Researcher: The surface this nanobody covers is mostly helical, with leucines and a methionine lying among charged side chains. It belongs to a DUF721 domain-containing protein from Bacteroidia.

The target sequence is: MRKRNTESIGEVLRQFFEENQFFKRKFAESRAVTGWSKLLGSMISSYTTNIYLRNGVLYVSLSSSVLRSELMMAKDKLIAKLNEHAGMPVVNDIVFR

The starting nanobody is: EVQLVESGGGLVQPGGSLRLSCAASGFTSDDYNVAWFRQAPGKEREFVAESGWIGVKVYGASVVGRFTMSRDDSKNTVYLQMNSLRAEDTAVYYCAAEKPGGDRGGYDYWGQGTLVTVSS

In silico complex, binder last:
């Protein structure tokens, strides 16, 4: 019964904060992935065959080599917009396949 | 109210060039993807090219390497430069706009069309 009371208030608050930050990051990562189609529109979405985020790298598979080249030239701008949409910096790089 | 007005269509010989313009009004074009579609008689509407608001351009396979998109945001105008024209490029060309991040997917705004005829 008293075992919960042996933890300091600082330790409880830290644990709550750390769990909250973990979920905030996971939510932002999901927003970055879903943000691809929302930010780029229906035509680019129709050429996108697969998309996922792993270890800060967004992997995007495209059915058009010309579109892949265009998107590669805009990589830095895309990263900035995706992170703005996500609410925190979760995308560090994009790899186009 | 949002309006898209195409211009620049006409008759051109095979191998020739033509530049289409799409003038937008009623919104700031920097928030929209602006695209060209075309429809030949008896055929379904075909995607031609798009100039995205983020600066990315998309080309359909049938026109890549021959058509070039450009955009002048200060004039709210998108251009389609068509080179090496062929008879199969004959169609009514439509300008369309899509707002990214909206609740609806797809192109909500369409112009009236401009006819391009490629014929000797």
């Amino acid at each position: 019964m008293r075992k919960r009371n042996t933890e300091s208030i600082g330790e409880v608050l830290r644990q709550f904060f750390e769990e909250n930050q973990f979920f905030k990051r996971k939510f932002a990562e999901s927003r970055a992935v879903t943000g691809w189609s929302k930010l780029l529109g229906s035509m680019i979405s129709s050429y996108t065959t697969n998309i996922y985020l792993r270890n800060g790298v967004l992997y995007v598979s495209l059915s058009s080599s010309v579109l892949r080249s265009e998107l590669m030239m805009a990589k830095d701008k895309l990263i900035a917009k995706l992170n703005e949409h996500a609410g925190m910096p979760v995308v560090n790089d994009i790899v186009f396949r | 109210e949002v309006q898209l007005v195409e211009s620049g269509g006409g008759l051109v010989q095979p191998g020739g060039s033509l530049r289409l313009s799409c003038a937008a009004s009623g919104f700031t074009s920097d928030d929209y993807n602006v695209a060209w579609f075309r429809q030949a008689p008896g055929k379904e509407r075909e995607f031609v090219a798009e100039s995205g608001w983020i600066g990315v351009k998309v080309y359909g396979a049938s026109v890549v390497g021959r058509f070039t998109m450009s955009r002048d945001d200060s004039k709210n105008t998108v251009y389609l430069q068509m080179n090496s024209l062929r008879a199969e490029d004959t169609a009514v060309y439509y300008c369309a706009a899509e707002k990214p991040g909206g609740d609806r997917g797809g192109y909500d705004y369409w112009g009236q069309g401009t006819l391009v005829t490629v014929s000797s």

How do they meet?

Modeller: Numbering sequentially along each chain, the binder's CDR2 loop sets Trp53 and Ile54 against target Leu39, Leu40, Lys77, Leu78 and Lys81. CDR3 runs along target Lys38 to Ser42, and two framework phenylalanines touch target Met43. All the structures and effects we discuss are computed predictions, unverified by measurement.

Researcher: Call the best design so far the template. What would you expect mutating binder Asn33, Val58 and Pro100, each to Ile, to do to binding?

Modeller: Probably strengthen it, so this variant becomes the template. Residue 33 trades a hydrogen bond to the backbone of target Leu40 for packing against that residue. Ile58 keeps target Ile44, leaves Tyr47 and gains Met43 and Leu67, while residue 100 stays on target Leu39. More hydrocarbon plausibly suits these nonpolar partners, though no single mutation can take the credit.

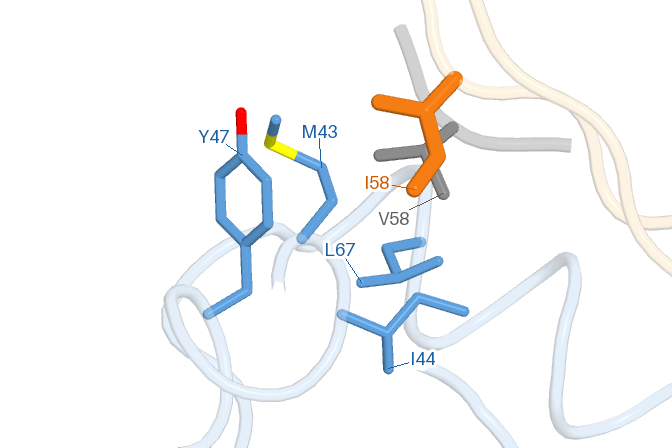
Binder Val58 to Ile, with the old side chain gray, the new one orange, and target Met43, Ile44, Tyr47 and Leu67 blue. Only one of the repeated predictions is pictured each time, with dashes for its possible hydrogen bonds; a bond that most other predictions lack is treated as absent in the text.

Researcher: What's the likely effect of Ile33 to Phe, Gly52 to Leu and Ile54 to Leu?

Modeller: Likely a loss in binding, so the template stays. Phe33 spreads from target Leu40 onto Leu39 and Gly41, while binder Ile100 loses Leu39. Leu52 only grazes the target, and Leu54 holds target Lys77 but gives up Leu40, Ala74 and Leu78. Either loss of packing could matter.

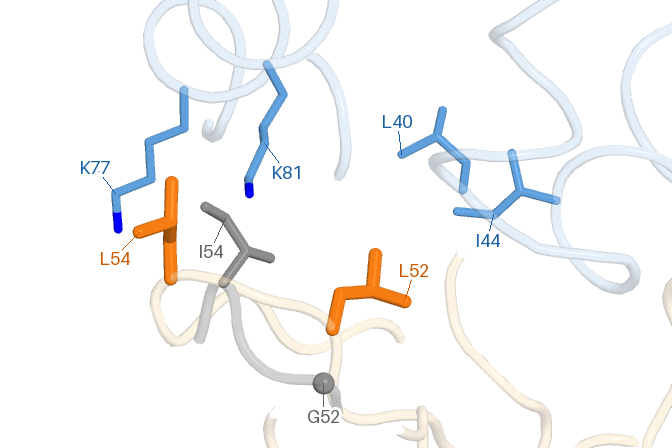
Gly52 to Leu and Ile54 to Leu near target Leu40, Ile44, Lys77 and Lys81, with the old binder overlaid on the new pose.

Researcher: What are Glu98 to Asp and Tyr107 to Val likely to do?

Modeller: Likely diminish binding greatly, with no reliable placement of the binder. In the template, Glu98 hydrogen-bonds to both the backbone and side chain of target Ser42, and Tyr107 brushes Ser42 and Met43. Aspartate is one carbon shorter and may not reach.

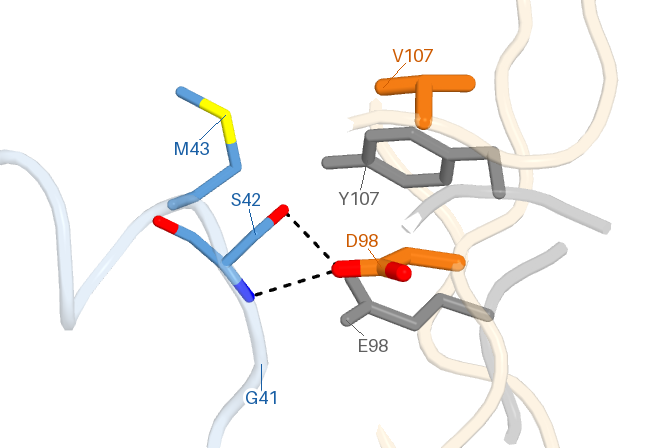
Glu98 to Asp and Tyr107 to Val beside target Gly41, Ser42 and Met43.

Researcher: True or false: Glu50 to Pro, Gly101 to Glu and Tyr107 to Asp would favor binding.

Modeller: False; they are predicted to disfavor it strongly, and the complex is too uncertain to read. Glu50 normally rests on target Met43, and Gly101 makes a backbone hydrogen bond with target Lys38. Adding proline or removing glycine restricts the backbone, which might disturb both contacts.

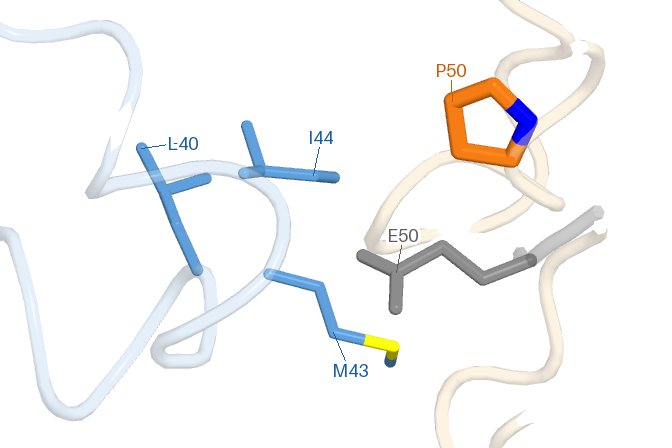
Glu50 to Pro beside target Leu40, Met43 and Ile44.

Researcher: Is binding enhanced by just Gly52 to Leu and Ile54 to Leu?

Modeller: Yes, enhanced in the prediction, and both carry forward. Leu52 lies against target Leu40, where glycine had no lasting contact. Leu54 covers less than isoleucine did but hydrogen-bonds through the backbone to target Lys77, and binder Val56 shifts from target Glu70 to Ala74 and Lys77. The earlier variant with this pair differed only by Phe33, so that ring accounts for its loss, perhaps by crowding target Leu39.

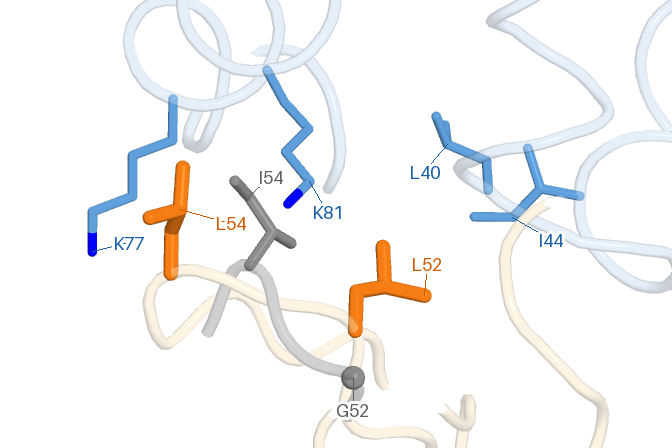
Gly52 to Leu and Ile54 to Leu with target Leu40, Ile44, Lys77 and Lys81, the old binder superimposed on the new pose.

Researcher: Should I expect Ile33 to Trp and Tyr59 to Arg to boost binding?

Modeller: No, expect a steep decline. Template Ile33 touches target Leu40, and Tyr59 has packing and a backbone hydrogen bond with target Glu70. No dependable complex emerges for the variant, so crowding by tryptophan is only a guess.

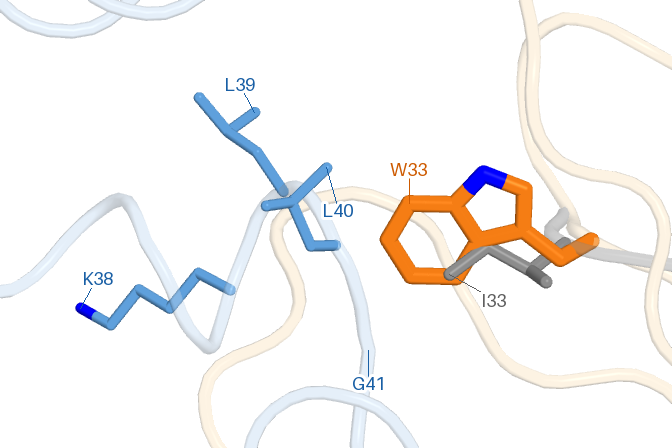
Ile33 to Trp beside target Lys38, Leu39, Leu40 and Gly41.

Researcher: What would you expect from Glu50 to Asp, Ile100 to Pro and Tyr107 to Val?

Modeller: Probably much weaker binding, with no trustworthy pose to inspect. In this template Glu50 hardly meets the target, but Ile100 covers target Leu39 and Tyr107 covers Met43. Smaller replacements may leave those nonpolar side chains exposed.

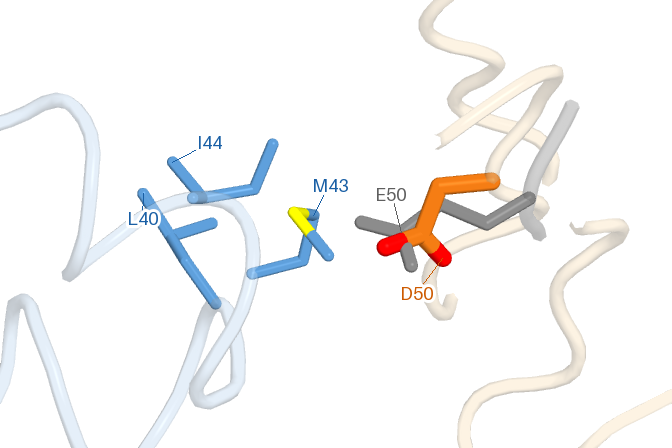
Glu50 to Asp near target Leu40, Met43 and Ile44.

Researcher: What's the likely effect of Leu54 to Ser and Asp103 to Ser?

Modeller: Likely a large loss in binding. Ser54 still touches target Lys77 but lacks the backbone hydrogen bond, and Ser103 drops a salt bridge to target Lys38. Binder Trp53 also loses its packing with target Leu39 and Leu40, suggesting that leucine helps position its neighbour.

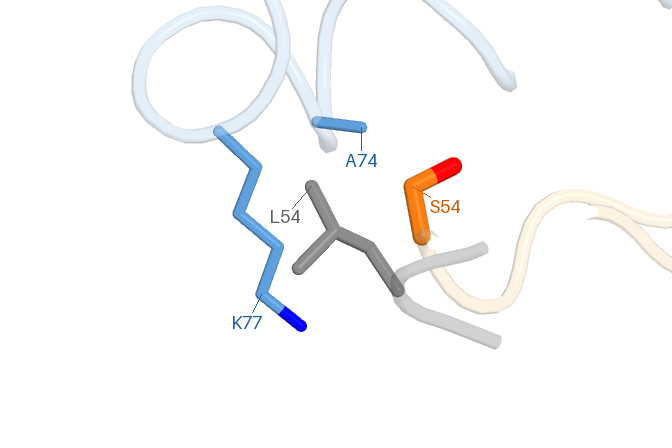
Leu54 to Ser near target Ala74 and Lys77, with the old binder overlaid on the new pose.

Researcher: What are Val34 to Met and Arg104 to Glu likely to do?

Modeller: Likely enhance binding, and this variant becomes the template. Neither position has a consistent target contact before or after, so the contacts don't explain the gain. Effects on loop shape or overall charge are possible.

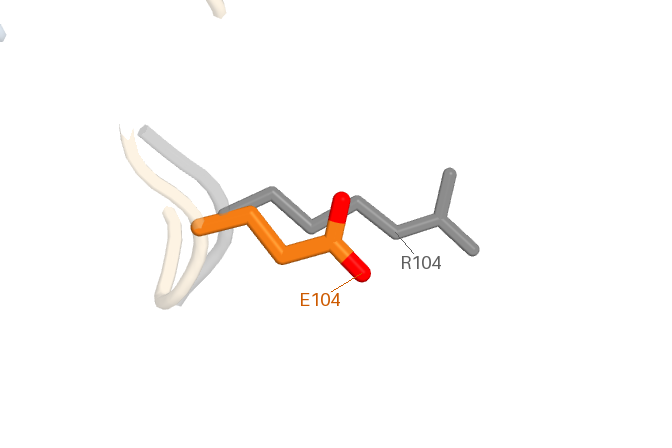
Arg104 to Glu, with no target residue close enough to draw.

Researcher: True or false: Leu52 to Val, Leu54 to Ser and Gly55 to Ser would favor binding.

Modeller: False; expect them to disfavor it heavily. The shorter Val52 only skims target Leu40, Ser54 lets go of target Lys77, and Ser55 adds little. Binder Trp53 loses both its packing and its hydrogen bond with target Leu39. The two leucines may supply the bulk that seats this loop.

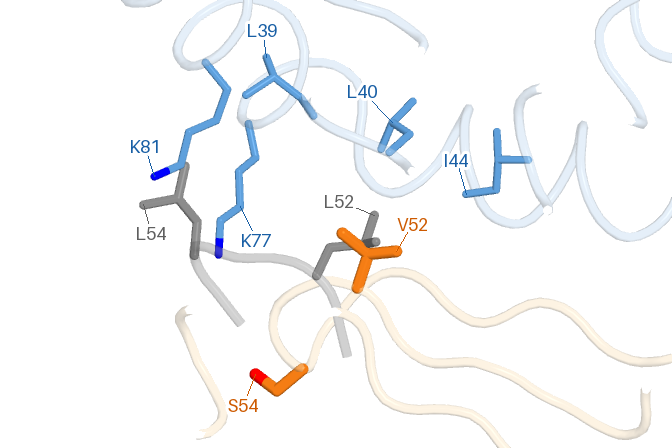
Leu52 to Val and Leu54 to Ser among target Leu39, Leu40, Ile44, Lys77 and Lys81.

Researcher: Is binding enhanced by Val56 to Ile with Tyr107 to Ile?

Modeller: No, predicted binding is greatly diminished. Ile56 keeps target Ala74 but loses Lys77, Ile107 fails to replace tyrosine on target Met43, and binder Tyr59 loses its hydrogen bond to target Glu70. Shape seems to matter here as well as hydrophobicity.

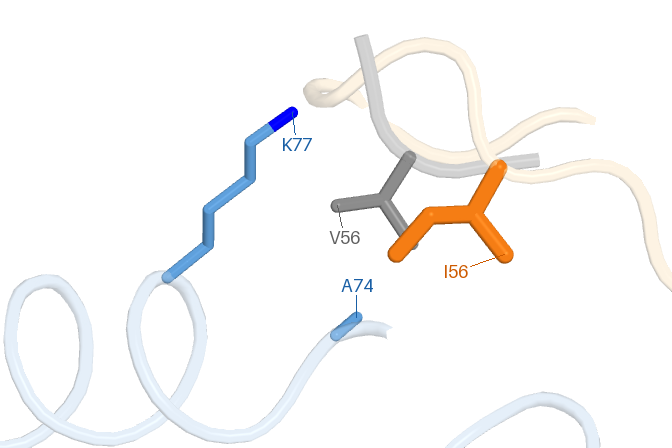
Val56 to Ile beside target Ala74 and Lys77.

Researcher: Should I expect Trp53 to Asp and Ile58 to Met to boost binding?

Modeller: No, expect a sharp decline. Trp53 hydrogen-bonds to the backbone of target Leu39 and contacts Leu39, Leu40, Leu78 and Lys81. Aspartate offers only a salt bridge to Lys81, probably a poor exchange for that broad ring. Met58 also moves from target Glu70 and Leu71 toward Met43 and Tyr47, so the blame may be shared.

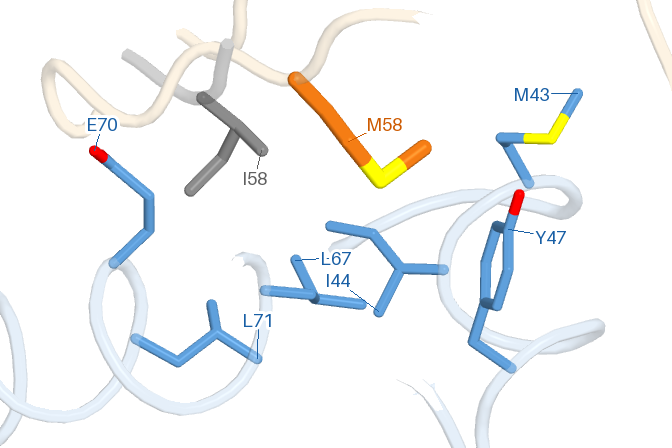
Ile58 to Met among target Met43, Ile44, Tyr47, Leu67, Glu70 and Leu71.

Researcher: What would you expect Ile33 to Phe and Tyr107 to Asn to do, if anything?

Modeller: Probably weaken binding severely, leaving the binder's position unresolved. The original residues sit on target Leu40 and Met43 respectively. Phe33 has already been unfavorable in one setting, and a small polar asparagine seems a poor partner for methionine.

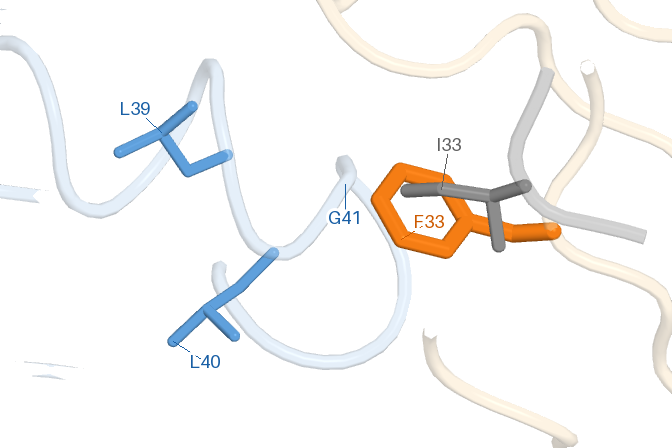
Ile33 to Phe beside target Leu39, Leu40 and Gly41.

Researcher: What's the likely effect of Leu54 to Ile and Asp103 to Asn?

Modeller: Likely a major loss in binding. Ile54 regains target Ala74 and Leu78 but loses the backbone hydrogen bond to Lys77, and binder Trp53 loses packing with target Leu39 and Leu78. Residue 103 only brushes target Lys38 either way. Isoleucine branches closer to the backbone than leucine, which may reseat the loop at Trp53's expense.

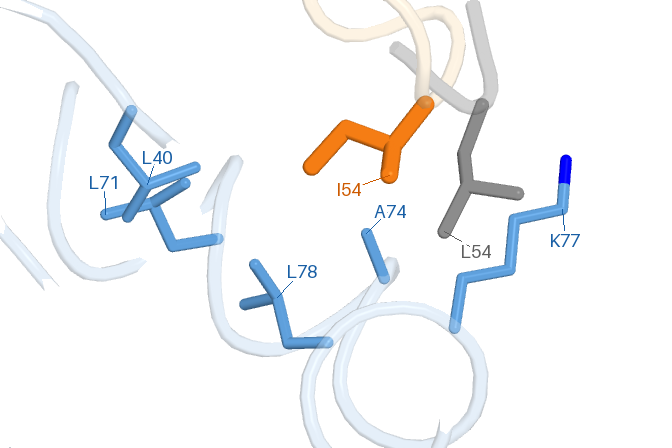
Leu54 to Ile near target Leu40, Leu71, Ala74, Lys77 and Leu78, the old binder superimposed on the new pose.

Researcher: What are Leu52 to Asn, Ile58 to Leu and Tyr107 to Phe likely to do?

Modeller: Likely diminish binding. Phe107 preserves the contact with target Met43, but polar Asn52 scarcely reaches target Leu40, and Leu58 swaps target Glu70 and Leu71 for Met43 and Tyr47. Binder Trp53 loses packing with target Leu39 and Leu40, and Leu54 loses its hydrogen bond, so the trouble appears to lie in CDR2.

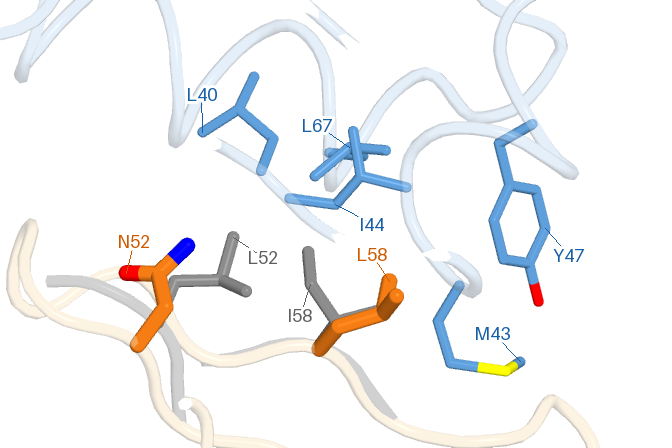
Leu52 to Asn and Ile58 to Leu near target Leu40, Met43, Ile44, Tyr47 and Leu67, with the old binder overlaid on the new pose.

Researcher: True or false: Ile33 to Phe with Gly105 to Leu would favor binding.

Modeller: False; the prediction is strongly unfavorable. Phe33 adds target Leu39 and Gly41, and Leu105 newly reaches target Ser37, Gly41 and Ser42. But binder Trp53, Val56 and Ile58 lose packing with target Leu39, Lys77 and Leu71 respectively. The added bulk may displace more useful contacts.

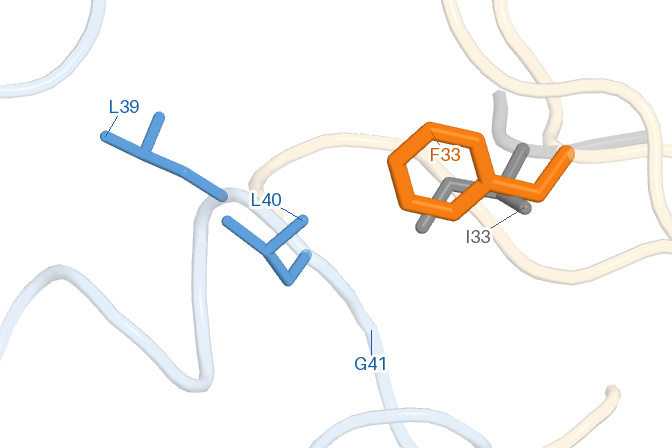
Ile33 to Phe with target Leu39, Leu40 and Gly41.

Researcher: Is binding enhanced by Leu52 to Phe and Tyr59 to Leu?

Modeller: No, it is modelled as much diminished. Phe52 keeps target Leu40 and adds Ile44, but residue 59 loses its backbone hydrogen bond to target Glu70. Binder Leu54 loses its own to target Lys77, and Trp53 leaves target Leu78. The extra packing apparently cannot compensate.

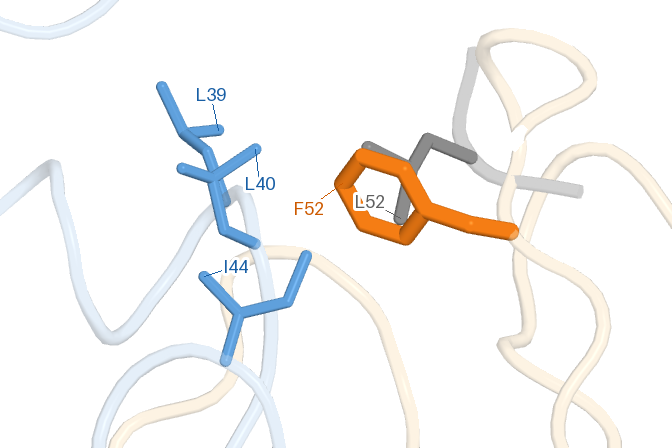
Leu52 to Phe beside target Leu39, Leu40 and Ile44.

Researcher: Should I expect Ile33 to Val and Gly105 to Trp to boost binding?

Modeller: No, expect a large decline. Valine shortens the side chain that meets target Leu40, and tryptophan replaces a glycine that has no regular contact but may let CDR3 bend. Without a credible pose, both explanations remain tentative.

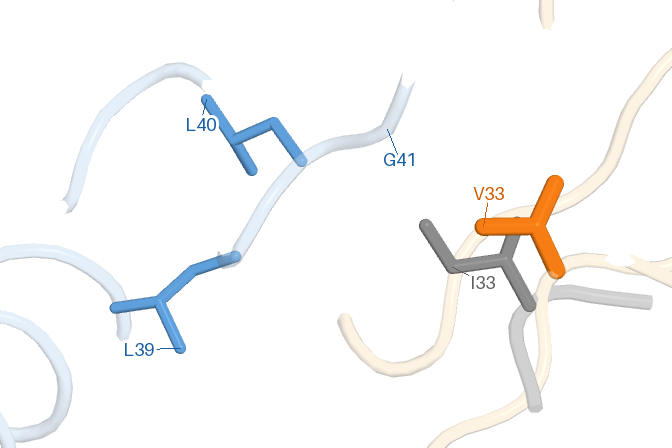
Ile33 to Val beside target Leu39, Leu40 and Gly41.

Researcher: Which design comes out best overall?

Modeller: The one carrying Asn33 to Ile, Val34 to Met, Gly52 to Leu, Ile54 to Leu, Val58 to Ile, Pro100 to Ile and Arg104 to Glu. It is predicted to bind far better than the starting nanobody, with a confidently modelled interface.

Its sequence is: EVQLVESGGGLVQPGGSLRLSCAASGFTSDDYIMAWFRQAPGKEREFVAESLWLGVKIYGASVVGRFTMSRDDSKNTVYLQMNSLRAEDTAVYYCAAEKIGGDEGGYDYWGQGTLVTVSS

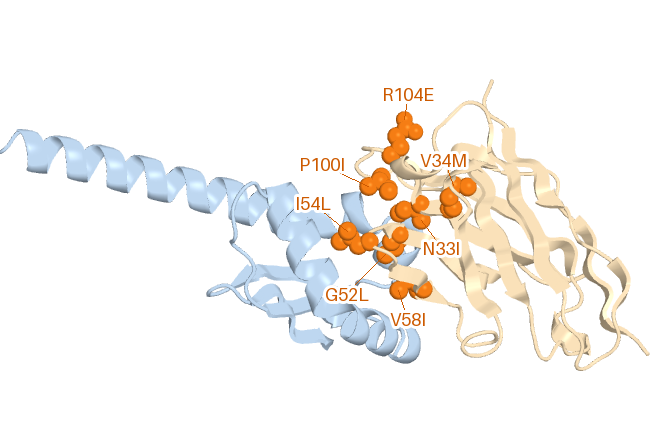
The whole final complex, target pale blue and binder pale orange, with side chains that differ from the start as orange spheres.

Researcher: So what does this target want from a binder?

Modeller: The predictions favor closely fitted nonpolar side chains. Binder Trp53 spans target Leu39, Leu40, Leu78 and Lys81, supported by aliphatic Ile33 and Leu52 on Leu40 and Ile100 on Leu39. Binder Leu54, Val56 and Ile58 follow the target from Leu67 to Lys77, while binder Phe47, Glu50 and Tyr107 cover target Met43.

They also favor keeping the hydrogen bonds: a long glutamate at binder 98 for target Ser42, and backbone bonds linking binder Leu54, Tyr59 and Gly101 to target Lys77, Glu70 and Lys38.

The clearest thing to avoid is phenylalanine at binder 33. Small or polar replacements at 52 to 54, bulk at 105 and replacing Tyr107 also look unfavorable, although those changes always come with other mutations. Be wary of any new contact that costs Trp53 its packing.